# Questions for a Four-Helix Minibinder on an M24 Peptidase Domain

The target is a Peptidase M24 domain-containing protein from Candidatus Pelagibacterales, and the binder is a minibinder of 71 residues.

Target sequence: MFTRVLKGNISLTNFIFSKKTTGNILDEIAREYLKQINCDYPHGTGHGVGSFLSVHEGPISISKNSKTVFNEGMLITNEPGYYKTNNYGIRIENILLVVKKKNLLTFEVLTLVPIDTKLIDTKLLNLQDKKWLNNYHNKVFNKIYKFLNENEVKWLKEKTKPI

Starting binder sequence: PELLYYLASVLLILYGGNRLARQMAQFLVVMGVRNDEAAAEKLLKKYAKSKDPDDREAMQRALRIFEPMMQ

Modelled complex:
């Protein structure tokens, strides 16, 4: 389950789309790998991010019924998940910035949090997914270690090891 | 600007179980995009005085990273 949530997160994060693409189309991208085994999650994939001062720019969402179109500079959460009835749900969440790529749009990951590789079924990762993950973890370590103490750096290095 | 993204990341890495830390991380990303470091510092200082010790620890750690980088 975790790995299928991760593959959806990676797919959405790397998706290249037009300015006419709506939030419901992006939502389908995120859910694809769970739907392959007749699984899903009961919430939207993501929503717009505002300040604590509640300056929302309208109903920005990545969800089943969303007609939102996107513009460069928008901040969106990418939070596909899987939930069980216990206190521990699975959710992989990043904050994405909508960026321009030629005449199209894509995302940039702004939050650099390591993904727990112990939860990954590596048989489900293709070569491109593995490469993306290793590059992401390299970026996480290289950008973050200087703000951490010695024990925290050691922990982060282990959490960002290539797979 | 990128400092605020990194600060948000540190909060999520070290304090991701804390609700205020997660909310602050989102705020820091927004302030990073807007280049509004003054607003980020103001809110960090406010919550660094929180009466909740878990909230206070997270915000004080973030503030300790932020203030030297602003000098």

The site on the target is a largely greasy surface with charge at its edges. Its helices supply K143, I144, F147, E152, W155 and L156. Its strands supply L75, E93, I95, L97 and E108. Loops fill in the rest, among them V49, G50, F52, L110 through P114, L148 and N149.

The starting binder meets this surface mainly with helix 1. There Y6 lies against L112, K143, I144 and F147, while I13 reaches V113, P114, I144 and W155. S9 hydrogen-bonds to the backbone of L112. Helix 2 covers the strands, with V29 touching L75, I95 and L110. On helix 4, R61 pairs with E152 and hydrogen-bonds to the backbone of F147, with I65 and M69 also against F147.

Everything here, structures and outcomes alike, is computed by a model that judges the interface; nothing has been measured, and whether any of these designs really binds is unknown. Each design is compared with the template, meaning the best design so far.

## R61→K

Q: R61 sits on helix 4 of the binder, facing the target's F147 and E152. Compared with the template, does the R61→K design improve predicted binding to the target?

A: No, predicted binding is on a par, and the template stays as it was. R61 makes a salt bridge with E152 and a hydrogen bond to the backbone of F147. K61 keeps the salt bridge and loses the hydrogen bond. Lysine is still positively charged, which probably preserves the more important part of the contact with acidic E152.

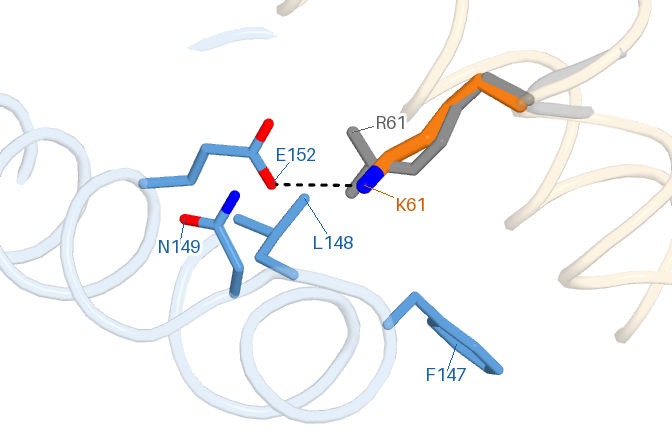
Close-up of R61→K with the target's F147, L148, N149 and E152; the old side chain is gray, the new one orange and the target's residues blue. Each close-up shows one of several predicted models, with close polar atoms joined by dashes; the text counts only contacts that most of the models share.

## Q23→E/Q26→E

Q: Both glutamines are on helix 2, and Q26 lies against the target's I95, while Q23 has no steady contact. Where does the Q23→E/Q26→E design stand relative to the template in predicted binding?

A: Level with it, so neither substitution is carried forward. E26 still touches I95 but now sits near E93, a residue of the same charge. E23, like Q23, has no steady partner. The like charges offer no visible benefit, though the prediction suggests that any cost is small.

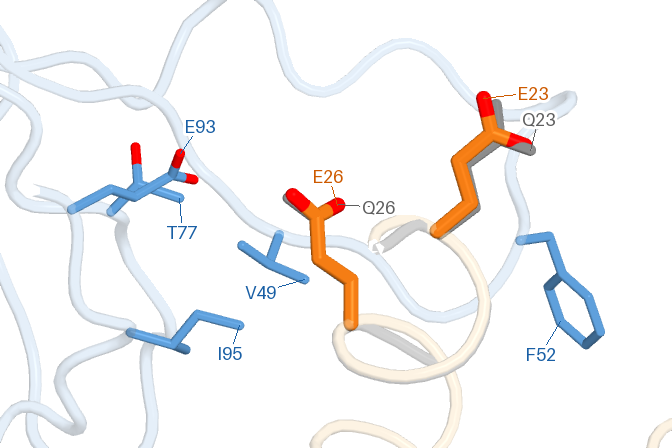
Close-up of Q23→E/Q26→E with the target's V49, F52, T77, E93 and I95.

## Y5→R/V29→I

Q: Y5, on helix 1, touches the target's L110. V29, on helix 2, touches L75, I95 and L110. Does Y5→R/V29→I weaken the predicted interaction between binder and target?

A: No, the predicted interaction tightens plainly, and both substitutions enter the template. R5 keeps L110 and gains a salt bridge with E108, although it also comes close to the like-charged K139. I29 keeps all of V29's contacts and adds T111, while nearby V30 loses its contact with L75. Isoleucine is slightly larger than valine, which may help it fill this greasy patch, but the pair was tried together and the gain can't be divided between them.

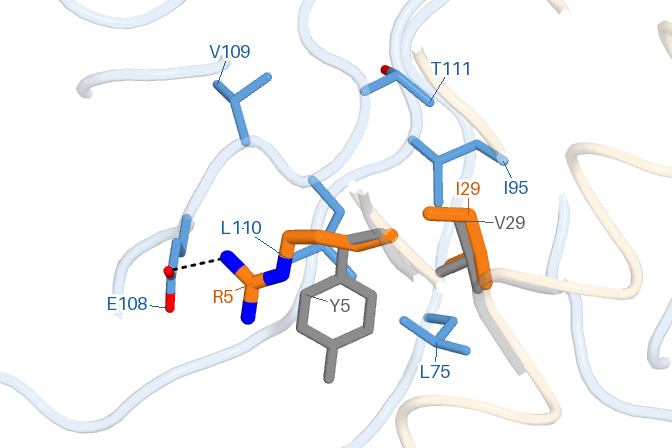
Close-up of Y5→R/V29→I with the target's L75, I95, E108, V109, L110 and T111.

## P68→K

Q: P68 is on helix 4, near the binder's end, and has no steady contact with the target. Hypothetically, would P68→K make this binder worse at binding the target, or better?

A: Better, by the prediction, and K68 joins the template. Because this is the only substitution, the plain gain belongs to it. Yet K68 has no steady target contact either, so the contacts don't explain the result. One possibility is that lysine suits a helix better than proline does, making the effect one on the binder itself.

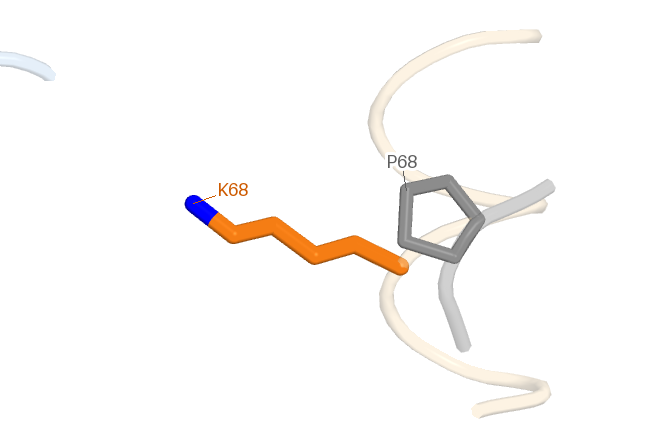
Close-up of P68→K, with no target residue close enough to be drawn.

## Y6→L/L12→Y/L43→D

Q: Y6 and L12 are on helix 1, with Y6 over the target's L112, K143, I144 and F147 and L12 over T111 and V113. L43, on helix 3, has no steady contact in the current template. Compared with the template, does the Y6→L/L12→Y/L43→D design improve predicted binding?

A: No, predicted binding declines, and the template is unchanged. L6 keeps K143 and F147 but gives up L112 and I144, and S9 also loses I144. Y12 holds the same two neighbors as L12, and D43 makes no steady contact. E2 picks up a salt bridge with K143, which evidently does not make up the difference. The smaller side chain at position 6 may be part of the trouble, but three changes came together.

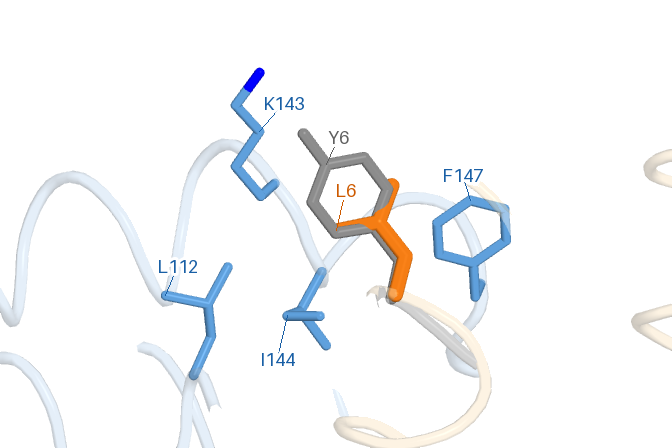
Close-up of Y6→L with the target's L112, K143, I144 and F147.

## I29→V/L43→W/R61→T

Q: This design returns position 29 on helix 2 to valine, puts tryptophan at position 43 on helix 3, and replaces helix 4's R61, the partner of the target's E152, with threonine. Where does it stand relative to the template in predicted binding?

A: Behind it, so the template keeps I29, L43 and R61. V29 loses L75 while holding I95 and L110. T61 has no steady contact, so both the salt bridge with E152 and the hydrogen bond to the backbone of F147 are gone. W43 gains nothing steady. Threonine carries no charge to offer E152, a likely contributor, though the bundle doesn't isolate it.

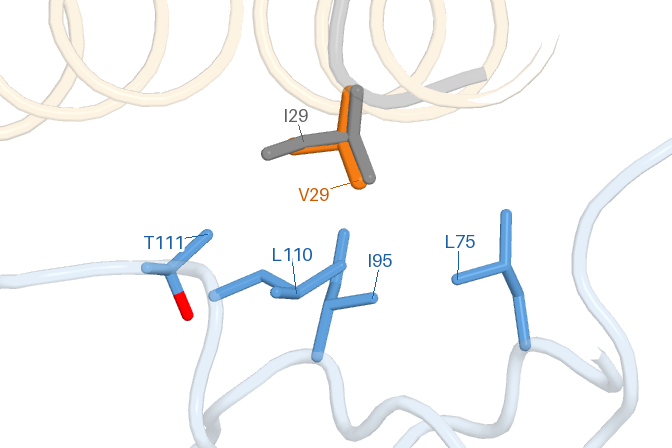
Close-up of I29→V with the target's L75, I95, L110 and T111.

## R5→M/M69→L

Q: R5, on helix 1, pairs with the target's E108 and touches L110. M69, on helix 4, rests on F147. Does R5→M/M69→L weaken the predicted interaction?

A: Yes, it is predicted to weaken it, and neither substitution is kept. M5 still touches L110 but, being uncharged, can't form the salt bridge with E108. L69 stays on F147 as M69 did. The lost charge pair is the visible difference, but whether it accounts for the decline is unsettled, since both positions changed.

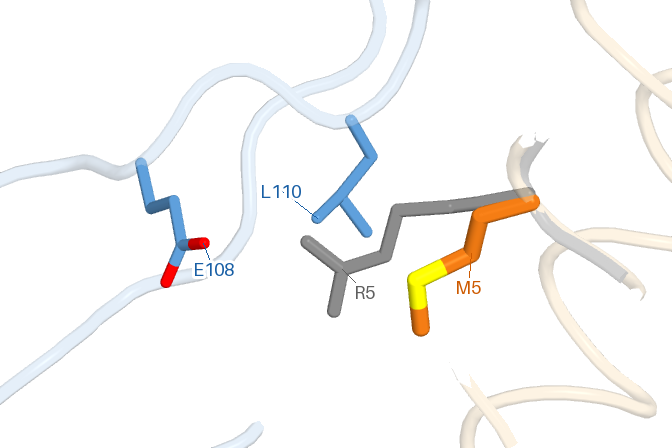
Close-up of R5→M with the target's E108 and L110.

## Y6→I/I65→F

Q: Y6 on helix 1 and I65 on helix 4 both touch the target's F147, and Y6 also reaches L112, K143 and I144. Hypothetically, would Y6→I/I65→F make this binder worse at binding the target, or better?

A: Worse, and by a large margin in the prediction; the template stands. I6 retains only F147, while F65 stays on F147 as before. Around them, S9 loses I144, V10 loses F147 and L14 loses L148. E2 gains a salt bridge with K143, and R5 gains hydrogen bonds to the backbone of V109 and L110, without rescuing the design. Isoleucine lacks tyrosine's broad aromatic ring, which probably matters here, though I65→F may share the blame.

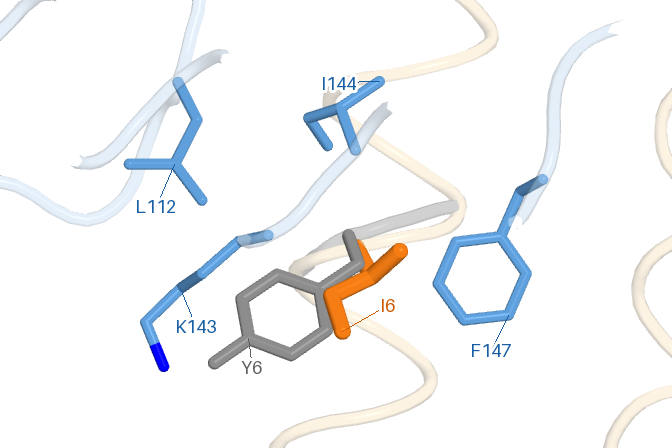
Close-up of Y6→I with the target's L112, K143, I144 and F147.

## L43→E

Q: L43 is on helix 3, close to the target's F52 but without steady contact in the template. Compared with the template, does the L43→E design improve predicted binding?

A: No, predicted binding is on a par, and L43 stays. E43 has no steady contact either. With nothing lost or gained at the interface, the flat result is unsurprising: a charge seems tolerable at this spot.

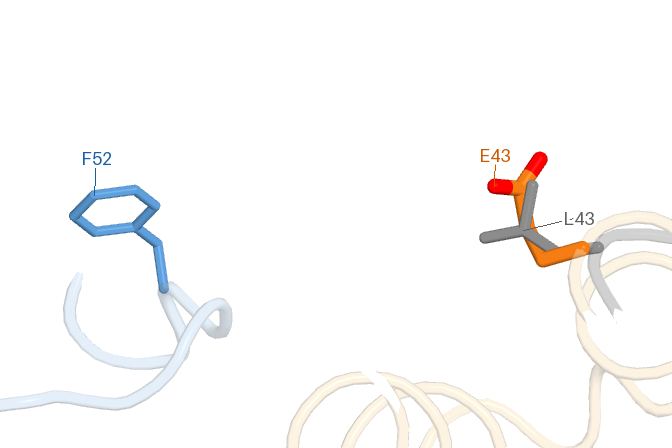
Close-up of L43→E with the target's F52.

## V33→R

Q: V33, on helix 2, touches the target's L75. Where does the V33→R design stand relative to the template in predicted binding?

A: Level with it, so V33 is retained. R33 keeps L75 and adds L97, probably through the greasy part of its long side chain. Elsewhere, R5 gains hydrogen bonds to the backbone of V109 and L110 but also comes close to like-charged K139. More contacts, in this case, bring no predicted advantage.

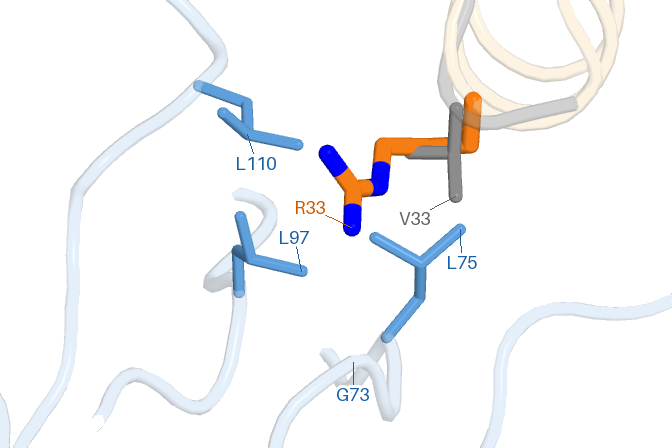
Close-up of V33→R with the target's G73, L75, L97 and L110.

## M24→Y

Q: M24, on helix 2, has no steady contact with the target. Does M24→Y weaken the predicted interaction?

A: Yes, it is predicted to weaken it, and M24 remains. Y24 finds no steady contact, and S9, over on helix 1, loses I144. The contacts alone don't account for the decline. Tyrosine's bulk may be poorly accommodated, but that is only a guess.

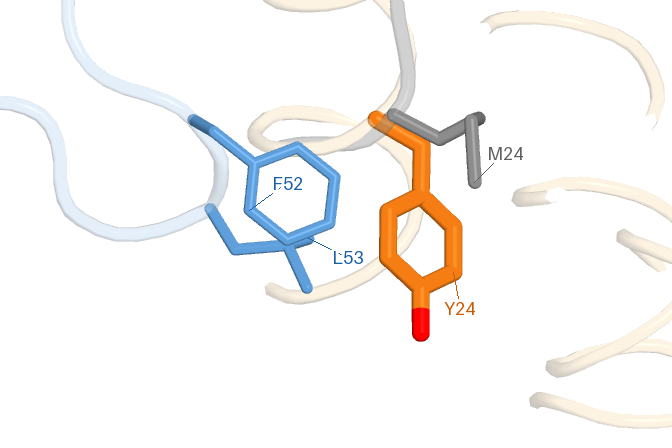
Close-up of M24→Y with the target's F52 and L53.

## I13→K/F27→Y/I29→L

Q: I13, on helix 1, sits among the target's V113, P114, I144 and W155. On helix 2, F27 touches F52, and I29 covers L75, I95 and L110. Hypothetically, would I13→K/F27→Y/I29→L make this binder worse at binding, or better?

A: Worse, by a wide margin in the prediction, and the template is untouched. The model can't place this design reliably on the target, so its new contacts can't be read. Putting lysine's charge where I13 met mostly greasy neighbors is a plausible cause, but the three substitutions aren't separated.

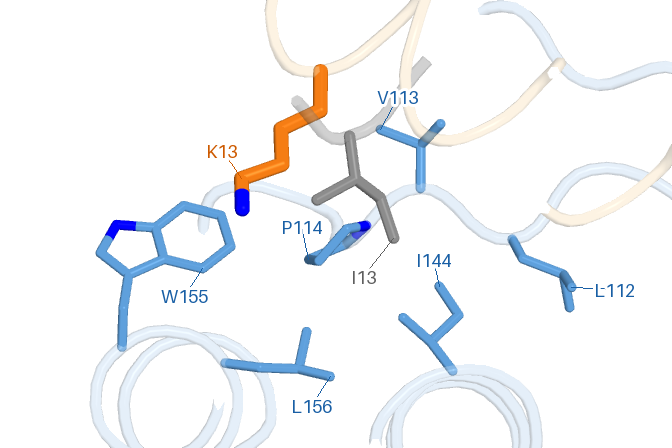
Close-up of I13→K with the target's L112, V113, P114, I144, W155 and L156.

## L14→W/R61→K

Q: L14, on helix 1, touches the target's L148 and E152, and R61, on helix 4, pairs with E152. Compared with the template, does the L14→W/R61→K design improve predicted binding?

A: No, predicted binding declines, and both original residues stay. W14 keeps L14's contacts and adds W155, yet S9 and I13 lose I144 and V10 loses F147. K61 keeps its salt bridge but not the hydrogen bond to F147's backbone. Since R61→K alone was level on an earlier template, suspicion falls on W14, whose bulk may disturb its neighbors.

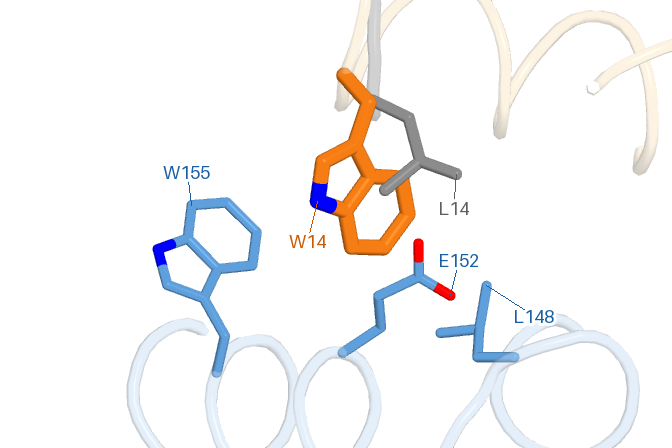
Close-up of L14→W with the target's L148, E152 and W155.

## R5→N

Q: R5, on helix 1, makes a salt bridge with the target's E108 and touches L110. Where does the R5→N design stand relative to the template in predicted binding?

A: Level with it, so R5 is kept. N5 holds on to L110 but, having no charge, gives up the salt bridge. The prediction therefore suggests that this charge pair, at the edge of the site, contributes little overall.

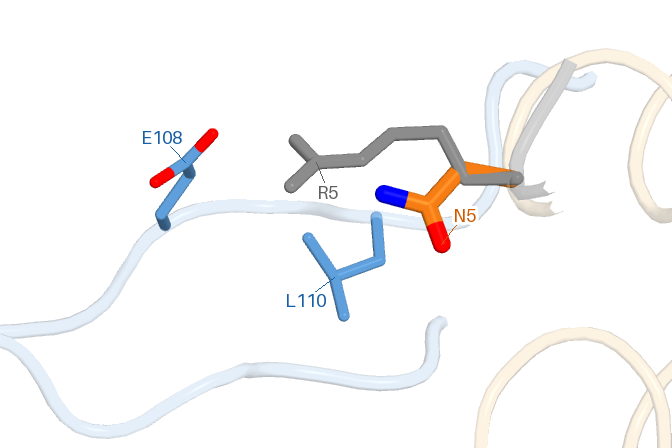
Close-up of R5→N with the target's E108 and L110.

## I29→P

Q: I29 lies within helix 2, against the target's L75, I95 and L110. Does I29→P weaken the predicted interaction?

A: Yes, the predicted weakening is severe, and I29 stays. No trustworthy placement emerges for this design, so P29's contacts remain unknown. Proline commonly disrupts a helix when placed inside one, which is the likely reason, and here it is the only substitution.

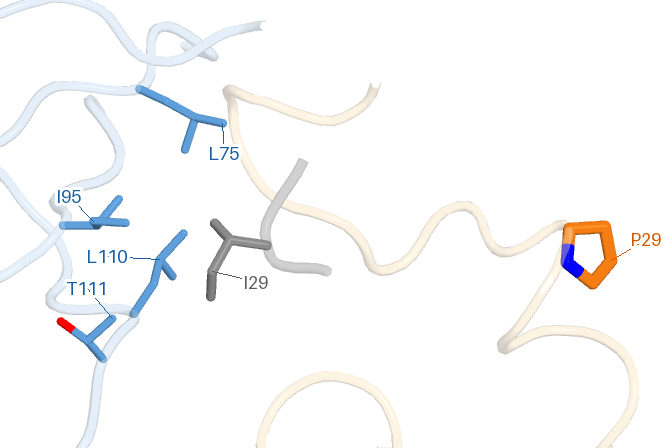
Close-up of I29→P, with the variant laid onto the earlier design's pose, and the target's L75, I95, L110 and T111.

## M24→S

Q: Position 24 on helix 2, still without steady target contact, now receives a small polar residue. Hypothetically, would M24→S make this binder worse at binding the target, or better?

A: Neither, by the prediction, and the template keeps M24. S24 makes no steady contact, and S9 loses I144, just as it did with Y24. That shared loss therefore can't by itself explain why tyrosine fared worse; the difference in size remains a possible reason.

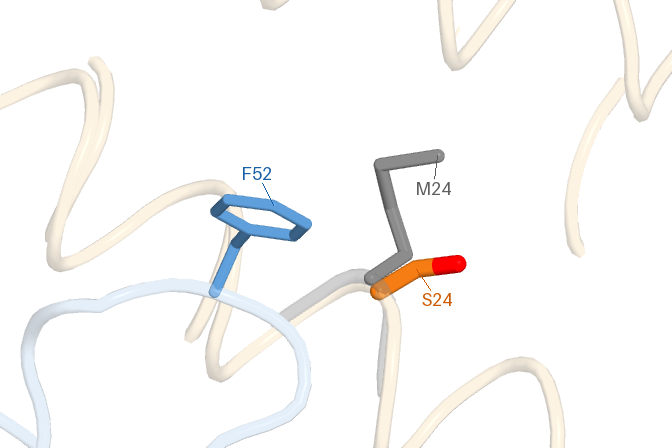
Close-up of M24→S with the target's F52.

## S9→Y/Q23→L/V30→T

Q: S9, on helix 1, hydrogen-bonds to the backbone of the target's L112 and touches I144. On helix 2, Q23 only grazes L53, and V30 sits on G50. Compared with the template, does the S9→Y/Q23→L/V30→T design improve predicted binding?

A: No, predicted binding declines greatly, and none of the three is adopted. The modelled placement is too uncertain to reveal what replaced the old contacts. Tyrosine is much larger than serine, so crowding at position 9 is a reasonable suspicion, but no single substitution can be held responsible.

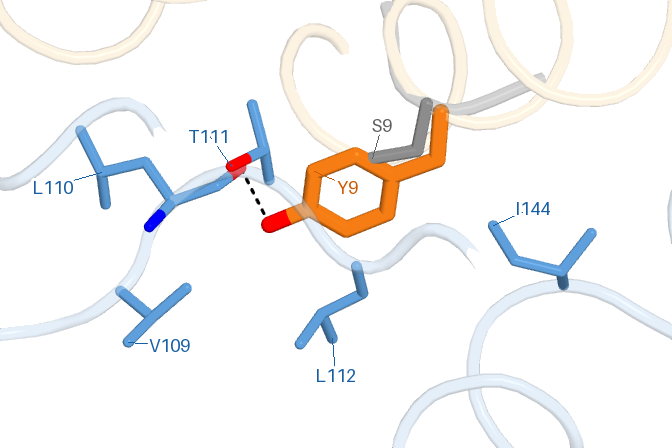
Close-up of S9→Y with the target's V109, L110, T111, L112 and I144.

## E2→H/R5→Y/F27→Y

Q: E2 and R5 are on helix 1; E2 has no steady contact, while R5 pairs with the target's E108 and touches L110. F27, on helix 2, touches F52. Where does the E2→H/R5→Y/F27→Y design stand relative to the template in predicted binding?

A: Plainly ahead of it, and all three substitutions are carried forward. Y5, the residue the starting design had, keeps L110 but gives up the salt bridge. H2 makes only slight contact with E108, and Y27 loses its steady hold on F52. The contacts don't explain the gain well. Removing E2's negative charge from the neighborhood of E108 may help, but the credit belongs to the group.

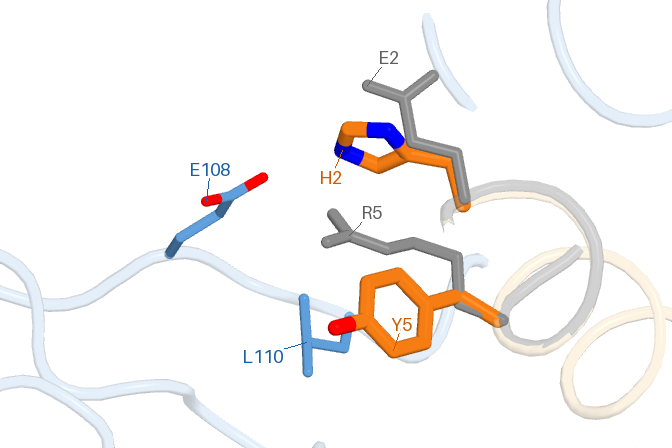
Close-up of E2→H/R5→Y with the target's E108 and L110.

## The overall best design

The last template is the overall best, predicted to bind far more strongly than the starting design. It differs from the start by E2→H, F27→Y, V29→I and P68→K, with Y5 restored.

Final binder sequence: PHLLYYLASVLLILYGGNRLARQMAQYLIVMGVRNDEAAAEKLLKKYAKSKDPDDREAMQRALRIFEKMMQ

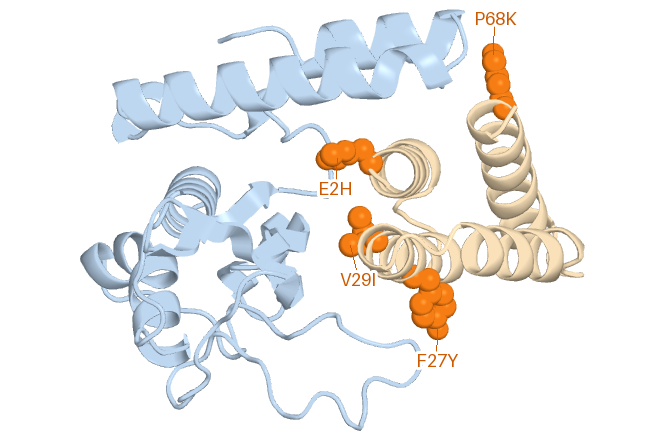
The whole final complex, with the target pale blue, the binder pale orange and the side chains that differ from the start shown as orange spheres.

## What this target wants from a binder

The predictions favor a greasy, well-fitted helix 1. Y6 spans L112, K143, I144 and F147, and both designs that put a smaller aliphatic residue there fell behind, though always with other changes. An aromatic side chain looks the safer choice. I13 belongs among V113, P114, I144 and W155, where a charge is a risk. S9 pairs a small side chain with a hydrogen bond to L112's backbone. Large replacements at positions 9 and 14 came in losing groups, so bulk there calls for caution.

On helix 2, position 29 favors isoleucine against L75, I95, L110 and T111. Valine and leucine appeared only in losing combinations, while proline failed by itself in the prediction.

On helix 4, a positive charge at position 61 suits E152: lysine alone was level with arginine, while threonine appeared in a weaker group. Position 5 is more forgiving. It needs contact with L110 more clearly than a salt bridge with E108, since asparagine was level and tyrosine belongs to the best design.

Finally, residues without steady target contact still matter. P68→K alone brought a predicted gain, and M24→Y alone a predicted loss, so the binder's own helices deserve as much care as the surface they present.